Redesigning a minibinder for a MarR family regulator

The target is a MarR family winged helix-turn-helix transcriptional regulator from Microbacterium sp.: MKMDAATVTATDETAIRFTLVVERLVRHLRAVASADGMSTTASSVLARLRDSGPQRITVLARSEGVSQPALTQLADRLVTEGYAVRVSSPDDGRVVLVDVTAHGLAALEQRHHDRVARLDALVAGLGDDDRAALEAALPALERLVDIAAARK

The starting design is a 68-residue minibinder: SEEEEDEEEEAEALEGYENLKKMVAQYAEKEEKGELTPEEREEYEIYKERAERVARRLEEIRERMRRR

A model of the two together, with the target as the first chain:
Amino acid sequence: MKMDAATVTATDETAIRFTLVVERLVRHLRAVASADGMSTTASSVLARLRDSGPQRITVLARSEGVSQPALTQLADRLVTEGYAVRVSSPDDGRVVLVDVTAHGLAALEQRHHDRVARLDALVAGLGDDDRAALEAALPALERLVDIAAARK
Amino acid sequence: SEEEEDEEEEAEALEGYENLKKMVAQYAEKEEKGELTPEEREEYEIYKERAERVARRLEEIRERMRRR
Repeated sequence: MKMDAATVTATDETAIRFTLVVERLVRHLRAVASADGMSTTASSVLARLRDSGPQRITVLARSEGVSQPALTQLADRLVTEGYAVRVSSPDDGRVVLVDVTAHGLAALEQRHHDRVARLDALVAGLGDDDRAALEAALPALERLVDIAAARK
Repeated sequence: SEEEEDEEEEAEALEGYENLKKMVAQYAEKEEKGELTPEEREEYEIYKERAERVARRLEEIRERMRRR
């Protein structure tokens, strides 16, 4: 914080406000996702299977940071709901993989679409000037996301 | 470390990709024999598309690892 007092104050206030706004908005959008009956972990598992293909329970549990029994219970629910399926590994028929079904892929897409629709409805409540300002900020926000992703 | 995380991500995507490729090959064999049901035809097209996407993701991971 070696900038002059006015510049430092404005920068700090912007960062504080930005953090608060982002956290509260994300919390609101996630509340919608919970209402559709699919947990955050369930959607994360299905998205991982979509993005990386069929996986073993042990791999999924490690990737999600949960115990193998917890992942097994989740996989059982996903299979019961038709979102996932257990298949034999093509390399070793004794090894069981979990994969996402077409129904599970559609459920992920619907969940994403519902979240987008909710945000769009909020944006529709803005006046024209605020809407334009938000739209103008999108490229900078996208760059922030890219910077955050590169630092992982 | 970033190197360890990239290696784990690459291994996960590679395993999934290899599984998808073999499943696609199994559907292709059924198609050649005229044994593919309409439902299996839909699954076959989905698995082909997914294999392409996971292959592209695997390439992206490997490119990131090469830049280190």

Two binder helices lie across the target's G53 to R56 loop. Around that loop are helical residues such as R50, D51, S52 and R62, strand residues including L97 and D99, and P90 in another loop. All structures here are computed, so every effect on binding is a prediction rather than a measurement.

The first design changes E to W at position 12 and K to L at position 22, both in helix 1. E12 forms a salt bridge with the target's R48, and K22 with its D91. The pair is predicted to bind about as tightly as the start. Both bridges go, but W12 packs against the target's R48, V59 and S63, and L22 against P90, so nonpolar contact may make up the difference.

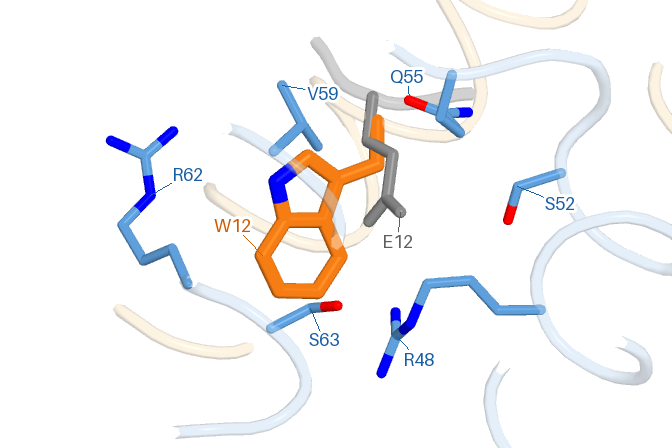
E12W near the target's R48, V59 and S63, with the old side chain gray, the new one orange and target residues blue. Each close-up shows one of several predicted models, with close polar atoms joined by dashes; a bond that most other predictions lack is treated as absent in the text.

Next come A to V at position 13 and G to H at position 16. A13 grazes the target's S52, while G16 lies lightly against S52 through Q55. Predicted affinity falls far below that of the start, and the model finds no convincing pose. Glycine has no side chain, so histidine may not fit here, although valine could share the blame.

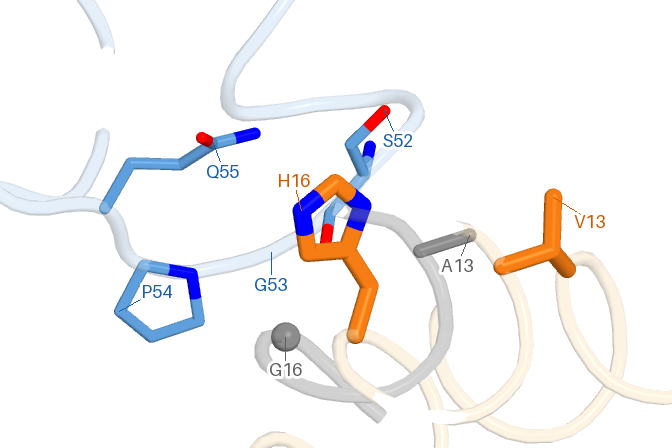
G16H and A13V beside the target's S52, G53, P54 and Q55.

In helix 2, R to K at position 57 replaces an arginine resting on the target's D51. This leaves the binder's predicted potency about the same. K57 hydrogen bonds to the target's S52, apparently an even trade.

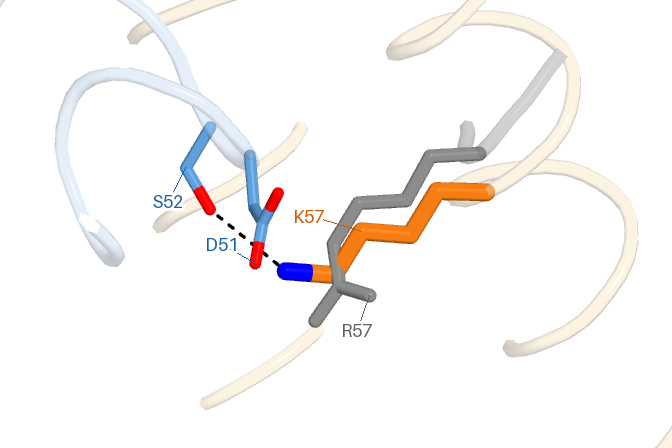
R57K with the target's D51 and S52.

N to V at position 19 replaces an asparagine that hydrogen bonds to the backbone of the target's P54 and packs on P54, P90 and L97. The mutation makes for a better predicted binder, and this becomes the best design so far. V19 sits against both prolines, a greasy patch that probably suits valine better than a polar amide. Elsewhere, the binder's E12, E15 and R53 gain polar contacts, while K22 loses its salt bridge and M23 leaves the target's P54.

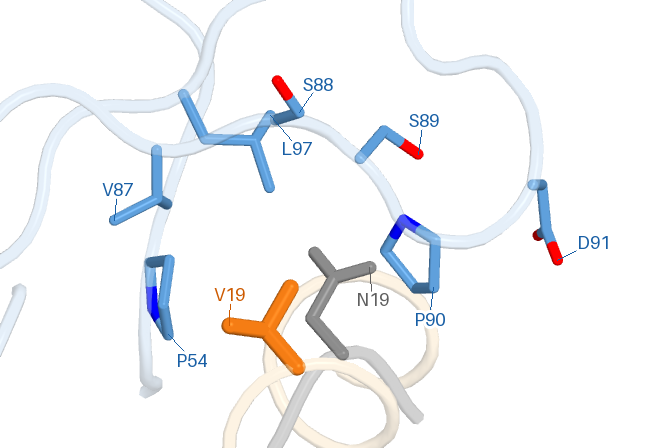
N19V among the target's P54, P90 and L97.

Building on V19, the next design tries E to Y at position 12. Here the glutamate pairs with the target's R62, touches V59 and makes a backbone hydrogen bond to Q55. Modelled binding is probably indistinguishable from the best design so far, so E12 stays. Y12 lies against the target's R56 and V59, perhaps offsetting the lost polar contacts.

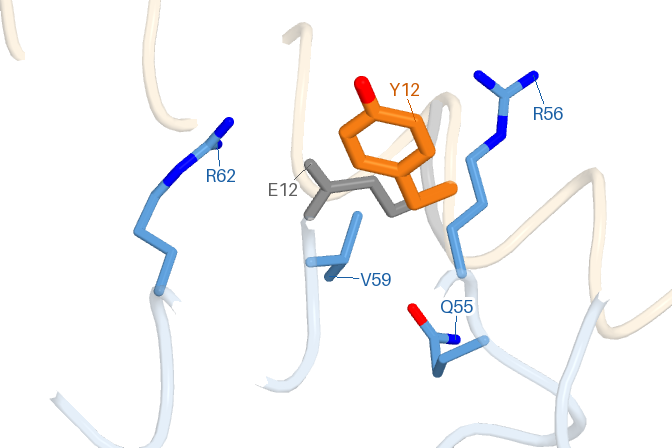
E12Y near the target's Q55, R56, V59 and R62.

E to K at position 15 reverses a charge that pairs with the target's R56. The glutamate also hydrogen bonds to S89 and touches L97. The computed affinity trails that of the best design so far. K15 finds no lasting partner, and a positive charge is probably unwelcome beside that arginine.

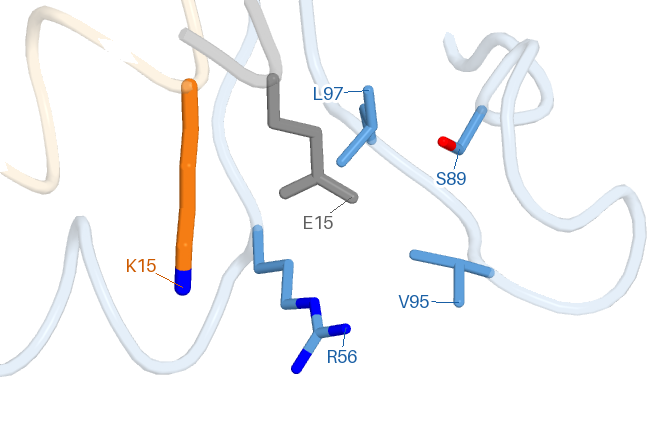
E15K with the target's R56, S89 and L97.

G to F at position 16 puts an aromatic ring where glycine skims the target's S52, G53 and P54. It renders the binder far less potent in the prediction, with no reliable pose. As the only mutation, it suggests that the helix passes too close to the loop for a bulky side chain.

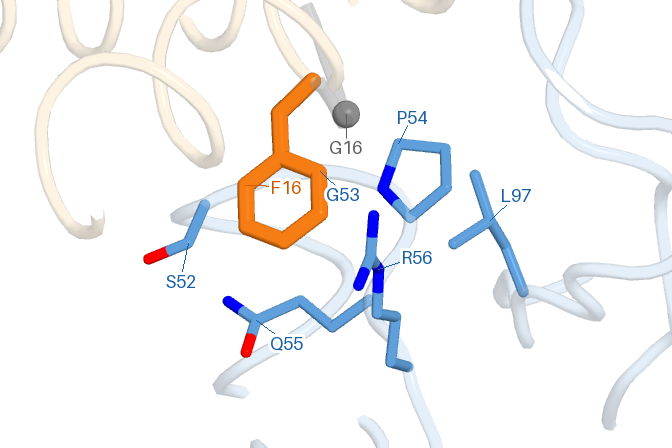
G16F beside the target's S52 to R56 stretch.

Another design combines G to L at position 16 with Y to R at position 47. The glycine faces that same loop, and the tyrosine just brushes the target's D99. Together they make for a much worse predicted binder that has no settled position on the target. Crowding at 16 is the likely cause, which leaves the arginine's own effect unknown.

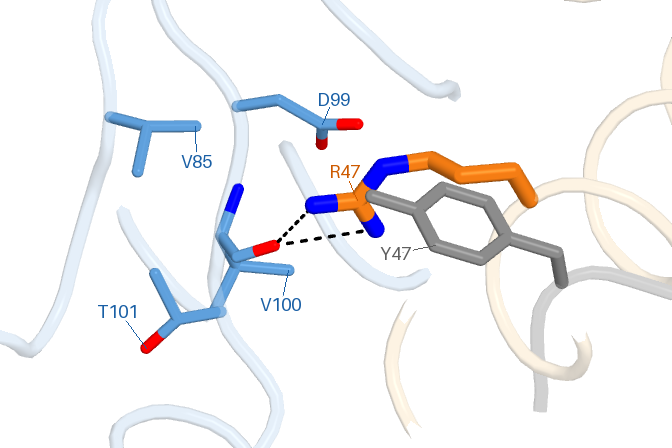
Y47R near the target's D99 and V100.

V to A at position 54 comes together with R to K at position 57. V54 packs on the target's S52, and R57 sits near the like charge of its K152. The model flags this pair as probably tighter, and both mutations are carried forward. A54 still touches S52, K57 grazes it, and the binder's R50 gains a hydrogen bond to the backbone of the target's R50. Smaller side chains may let helix 2 settle closer. Lysine alone was neutral on the starting design, which hints at the alanine without isolating it.

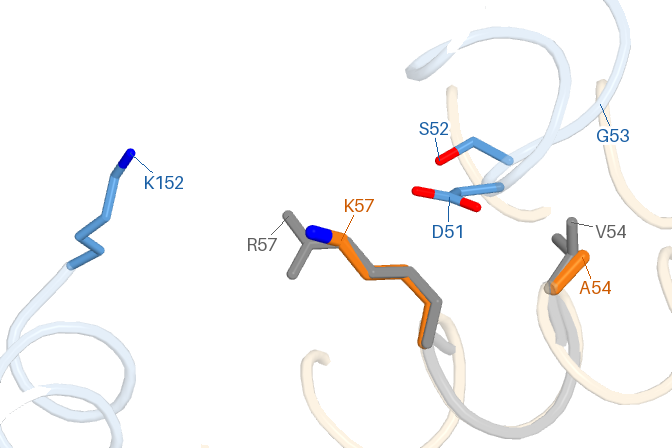
V54A and R57K near the target's D51, S52 and K152.

The next mutations are E to K at position 8 and R to E at position 50. E8 pairs with the target's R62. The binder's R50 pairs with D99 and hydrogen bonds to the target backbone at L49 and R50. Expected affinity drops far below the best design so far, and no dependable pose emerges. Each reversal would turn an attraction into a repulsion, so either could be responsible.

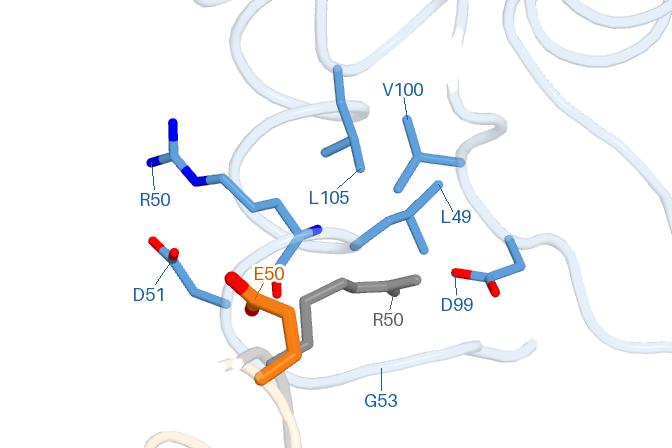
R50E laid onto the earlier design's pose, near the target's L49, R50 and D99.

Y to K at position 47 is paired with R to L at position 50. The tyrosine hardly reaches the target's D99, while the arginine holds that salt bridge and its backbone hydrogen bonds. The pair renders the binder more potent by prediction, giving a new best design so far. K47 takes over D99 and hydrogen bonds to the backbone of V100, while L50 packs against the target's R50 and L105. The binder's M23 and I46 also pick up the target's V87 and A102, respectively. The mutations probably cooperate, one keeping the charge pairing as the other adds nonpolar contact.

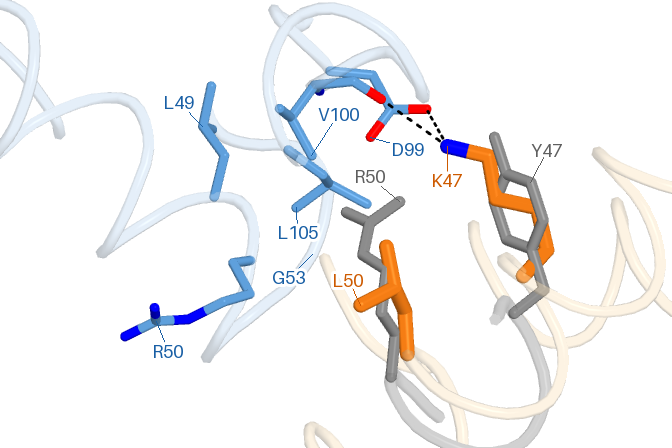
R50L and Y47K with the target's R50, D99, V100 and L105.

On this background, G to H at position 16 is tried alone, where glycine still skims the target's S52 through Q55. It makes for a far weaker predicted binder with no trustworthy pose. Histidine needs no help from a mutation at 13 to do this, again suggesting a lack of room.

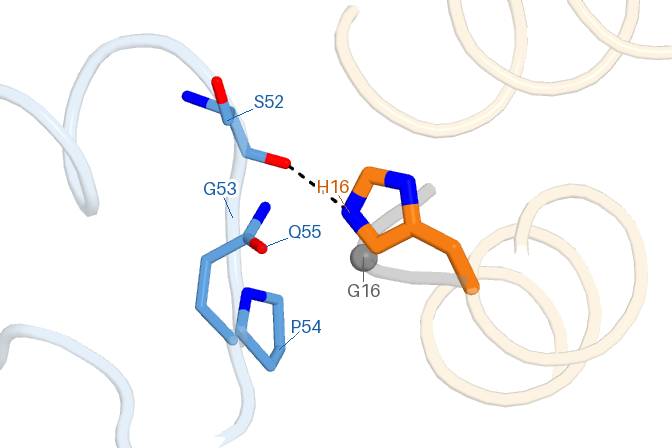
G16H against the target's S52, G53, P54 and Q55.

V to N at position 19 and K to Y at position 47 restore two starting residues. V19 packs on the target's P54, P90 and L97, and K47 engages D99 and V100. Binding is probably far looser, and the model cannot place the binder with confidence. The start has both residues, but it also has arginine at 50. With leucine there, neither 47 nor 50 offers D99 a positive charge, which may compound the loss of valine.

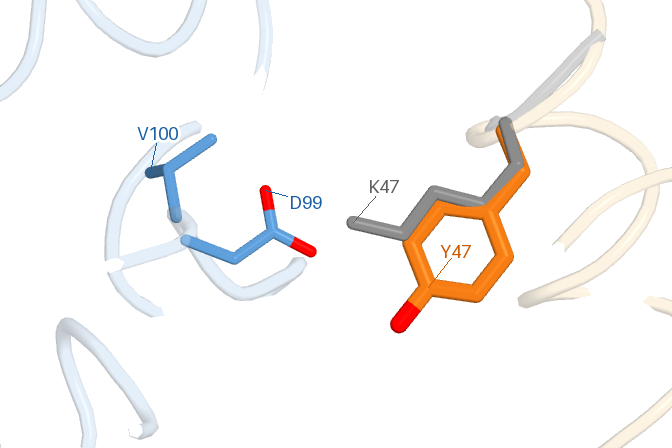
K47Y laid onto the earlier design's pose, beside the target's D99 and V100.

E to A at position 32 and E to A at position 49 replace glutamates that make no sustained contact with the target. Predicted affinity roughly equals that of the best design so far. The alanines make no steady contact either, as expected away from the interface.

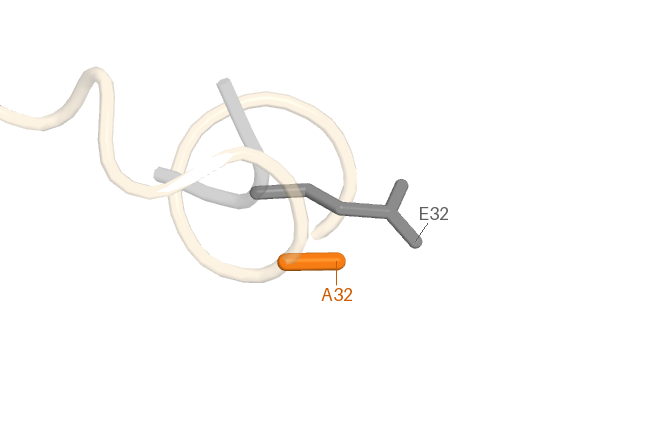
E32A, with no target residue close enough to draw.

E to L at position 5 is combined with L to F at position 20. E5 pairs with the target's K152, and L20 packs on G53 and P54. The binder is predicted to be much less potent. L5 loses contact, while F20 touches the same two loop residues. The ring may be too large there, though the lost salt bridge could also matter.

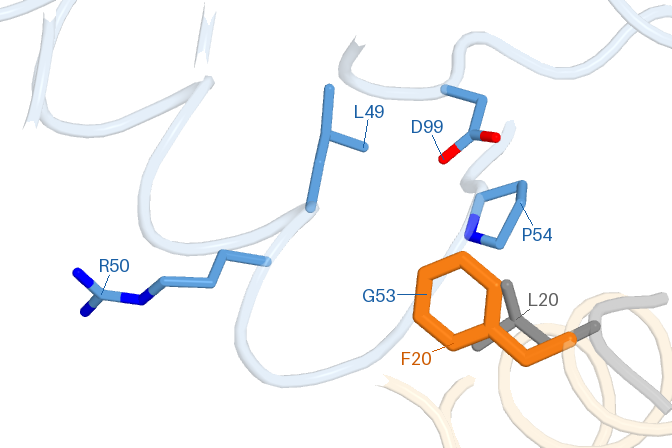
L20F near the target's G53 and P54.

E to R at position 5 changes only the glutamate that pairs with the target's K152. It makes for an essentially unchanged binder in the model, and is not kept. R5 has no steady partner, so that bridge looks dispensable. This shifts suspicion for the previous result toward F20.

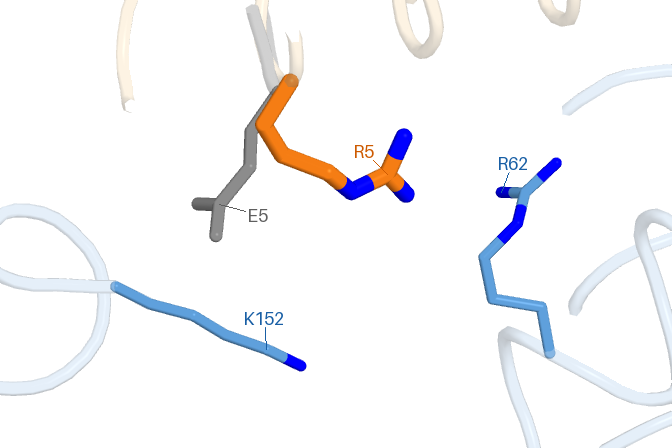
E5R with the target's R62 and K152.

E to N at position 12 removes the charge facing the target's R62, from a residue that also contacts Q55 and V59. Computed binding is probably no different from the best design so far. N12 keeps the backbone hydrogen bond to Q55 and the packing on V59. With tryptophan and tyrosine also tolerated, the charge here seems optional.

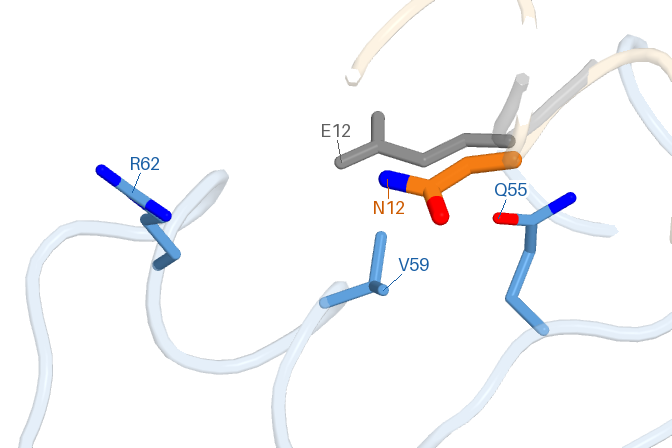
E12N near the target's Q55, V59 and R62.

R to Y at position 53 comes with R to E at position 64. R53 pairs with the target's D51 and packs against its R50 despite their like charges, while R64 sits near its K152. Predicted affinity trails the best design so far by a wide margin. Y53 keeps the packing on R50 but loses D51, and E64 finds no steady partner. The missing salt bridge is a plausible cause, though neither mutation is tested alone.

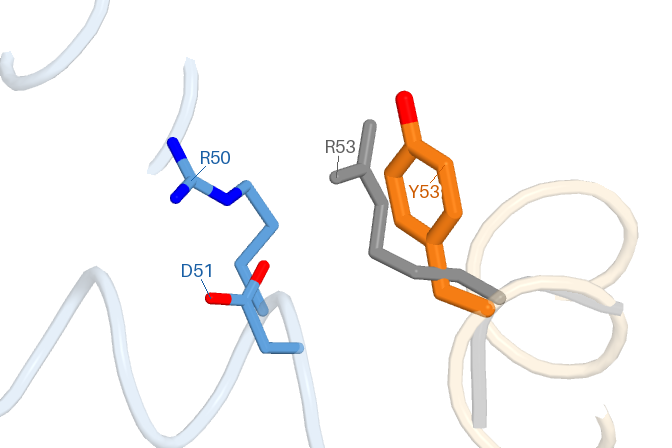
R53Y with the target's R50 and D51.

A to Q at position 13 is joined by E to K at position 15. A13 barely reaches the target's S52, and E15 pairs with its R56. The mutations render the binder less potent in the prediction. It adopts a different pose, with Q13 against the target's T101 and A102, and K15 against H103. Losing the R56 pairing may help dislodge it, consistent with the earlier lysine at 15.

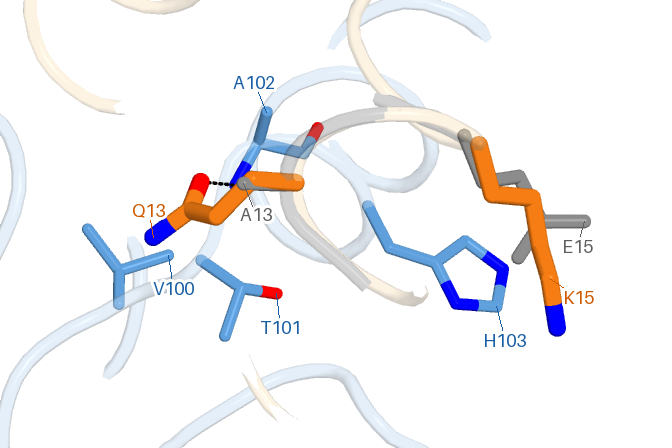
A13Q and E15K near the target's T101, A102 and H103, with the old binder laid onto the new pose.

The best design overall carries N19V, Y47K, R50L, V54A and R57K. It has a confidently modelled interface and is predicted to bind far better than the start: SEEEEDEEEEAEALEGYEVLKKMVAQYAEKEEKGELTPEEREEYEIKKELAERAARKLEEIRERMRRR

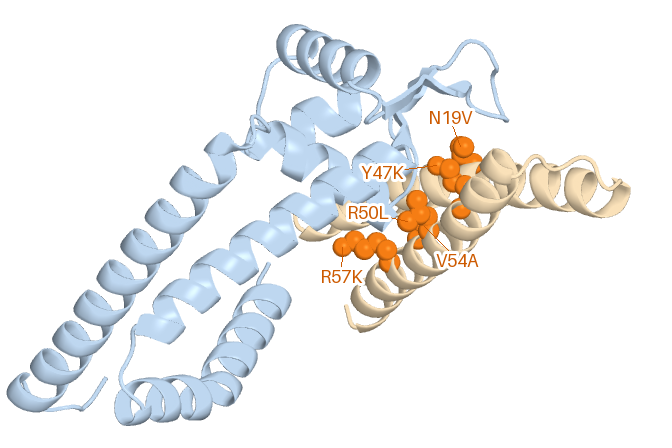
The final complex, with the target pale blue, the binder pale orange and side chains that differ from the start as orange spheres.

The predictions favor a binder that lies close against the target's G53 and P54, with glycine at position 16 and leucine at 20. Valine at 19 suits the patch formed by the target's P54, P90 and L97. On helix 2, they favor lysine at 47 for the target's D99 together with leucine at 50 for its R50 and L105, and alanine at 54, beside S52, together with lysine at 57.

Glutamate at 15, facing the target's R56, is worth keeping, as is, less certainly, arginine at 53 facing D51. Binder positions 5, 12, 32 and 49 look more forgiving. The predictions argue against bulk at 16, lysine at 15, and probably also a ring at 20 or leaving the target's D99 without a positive partner.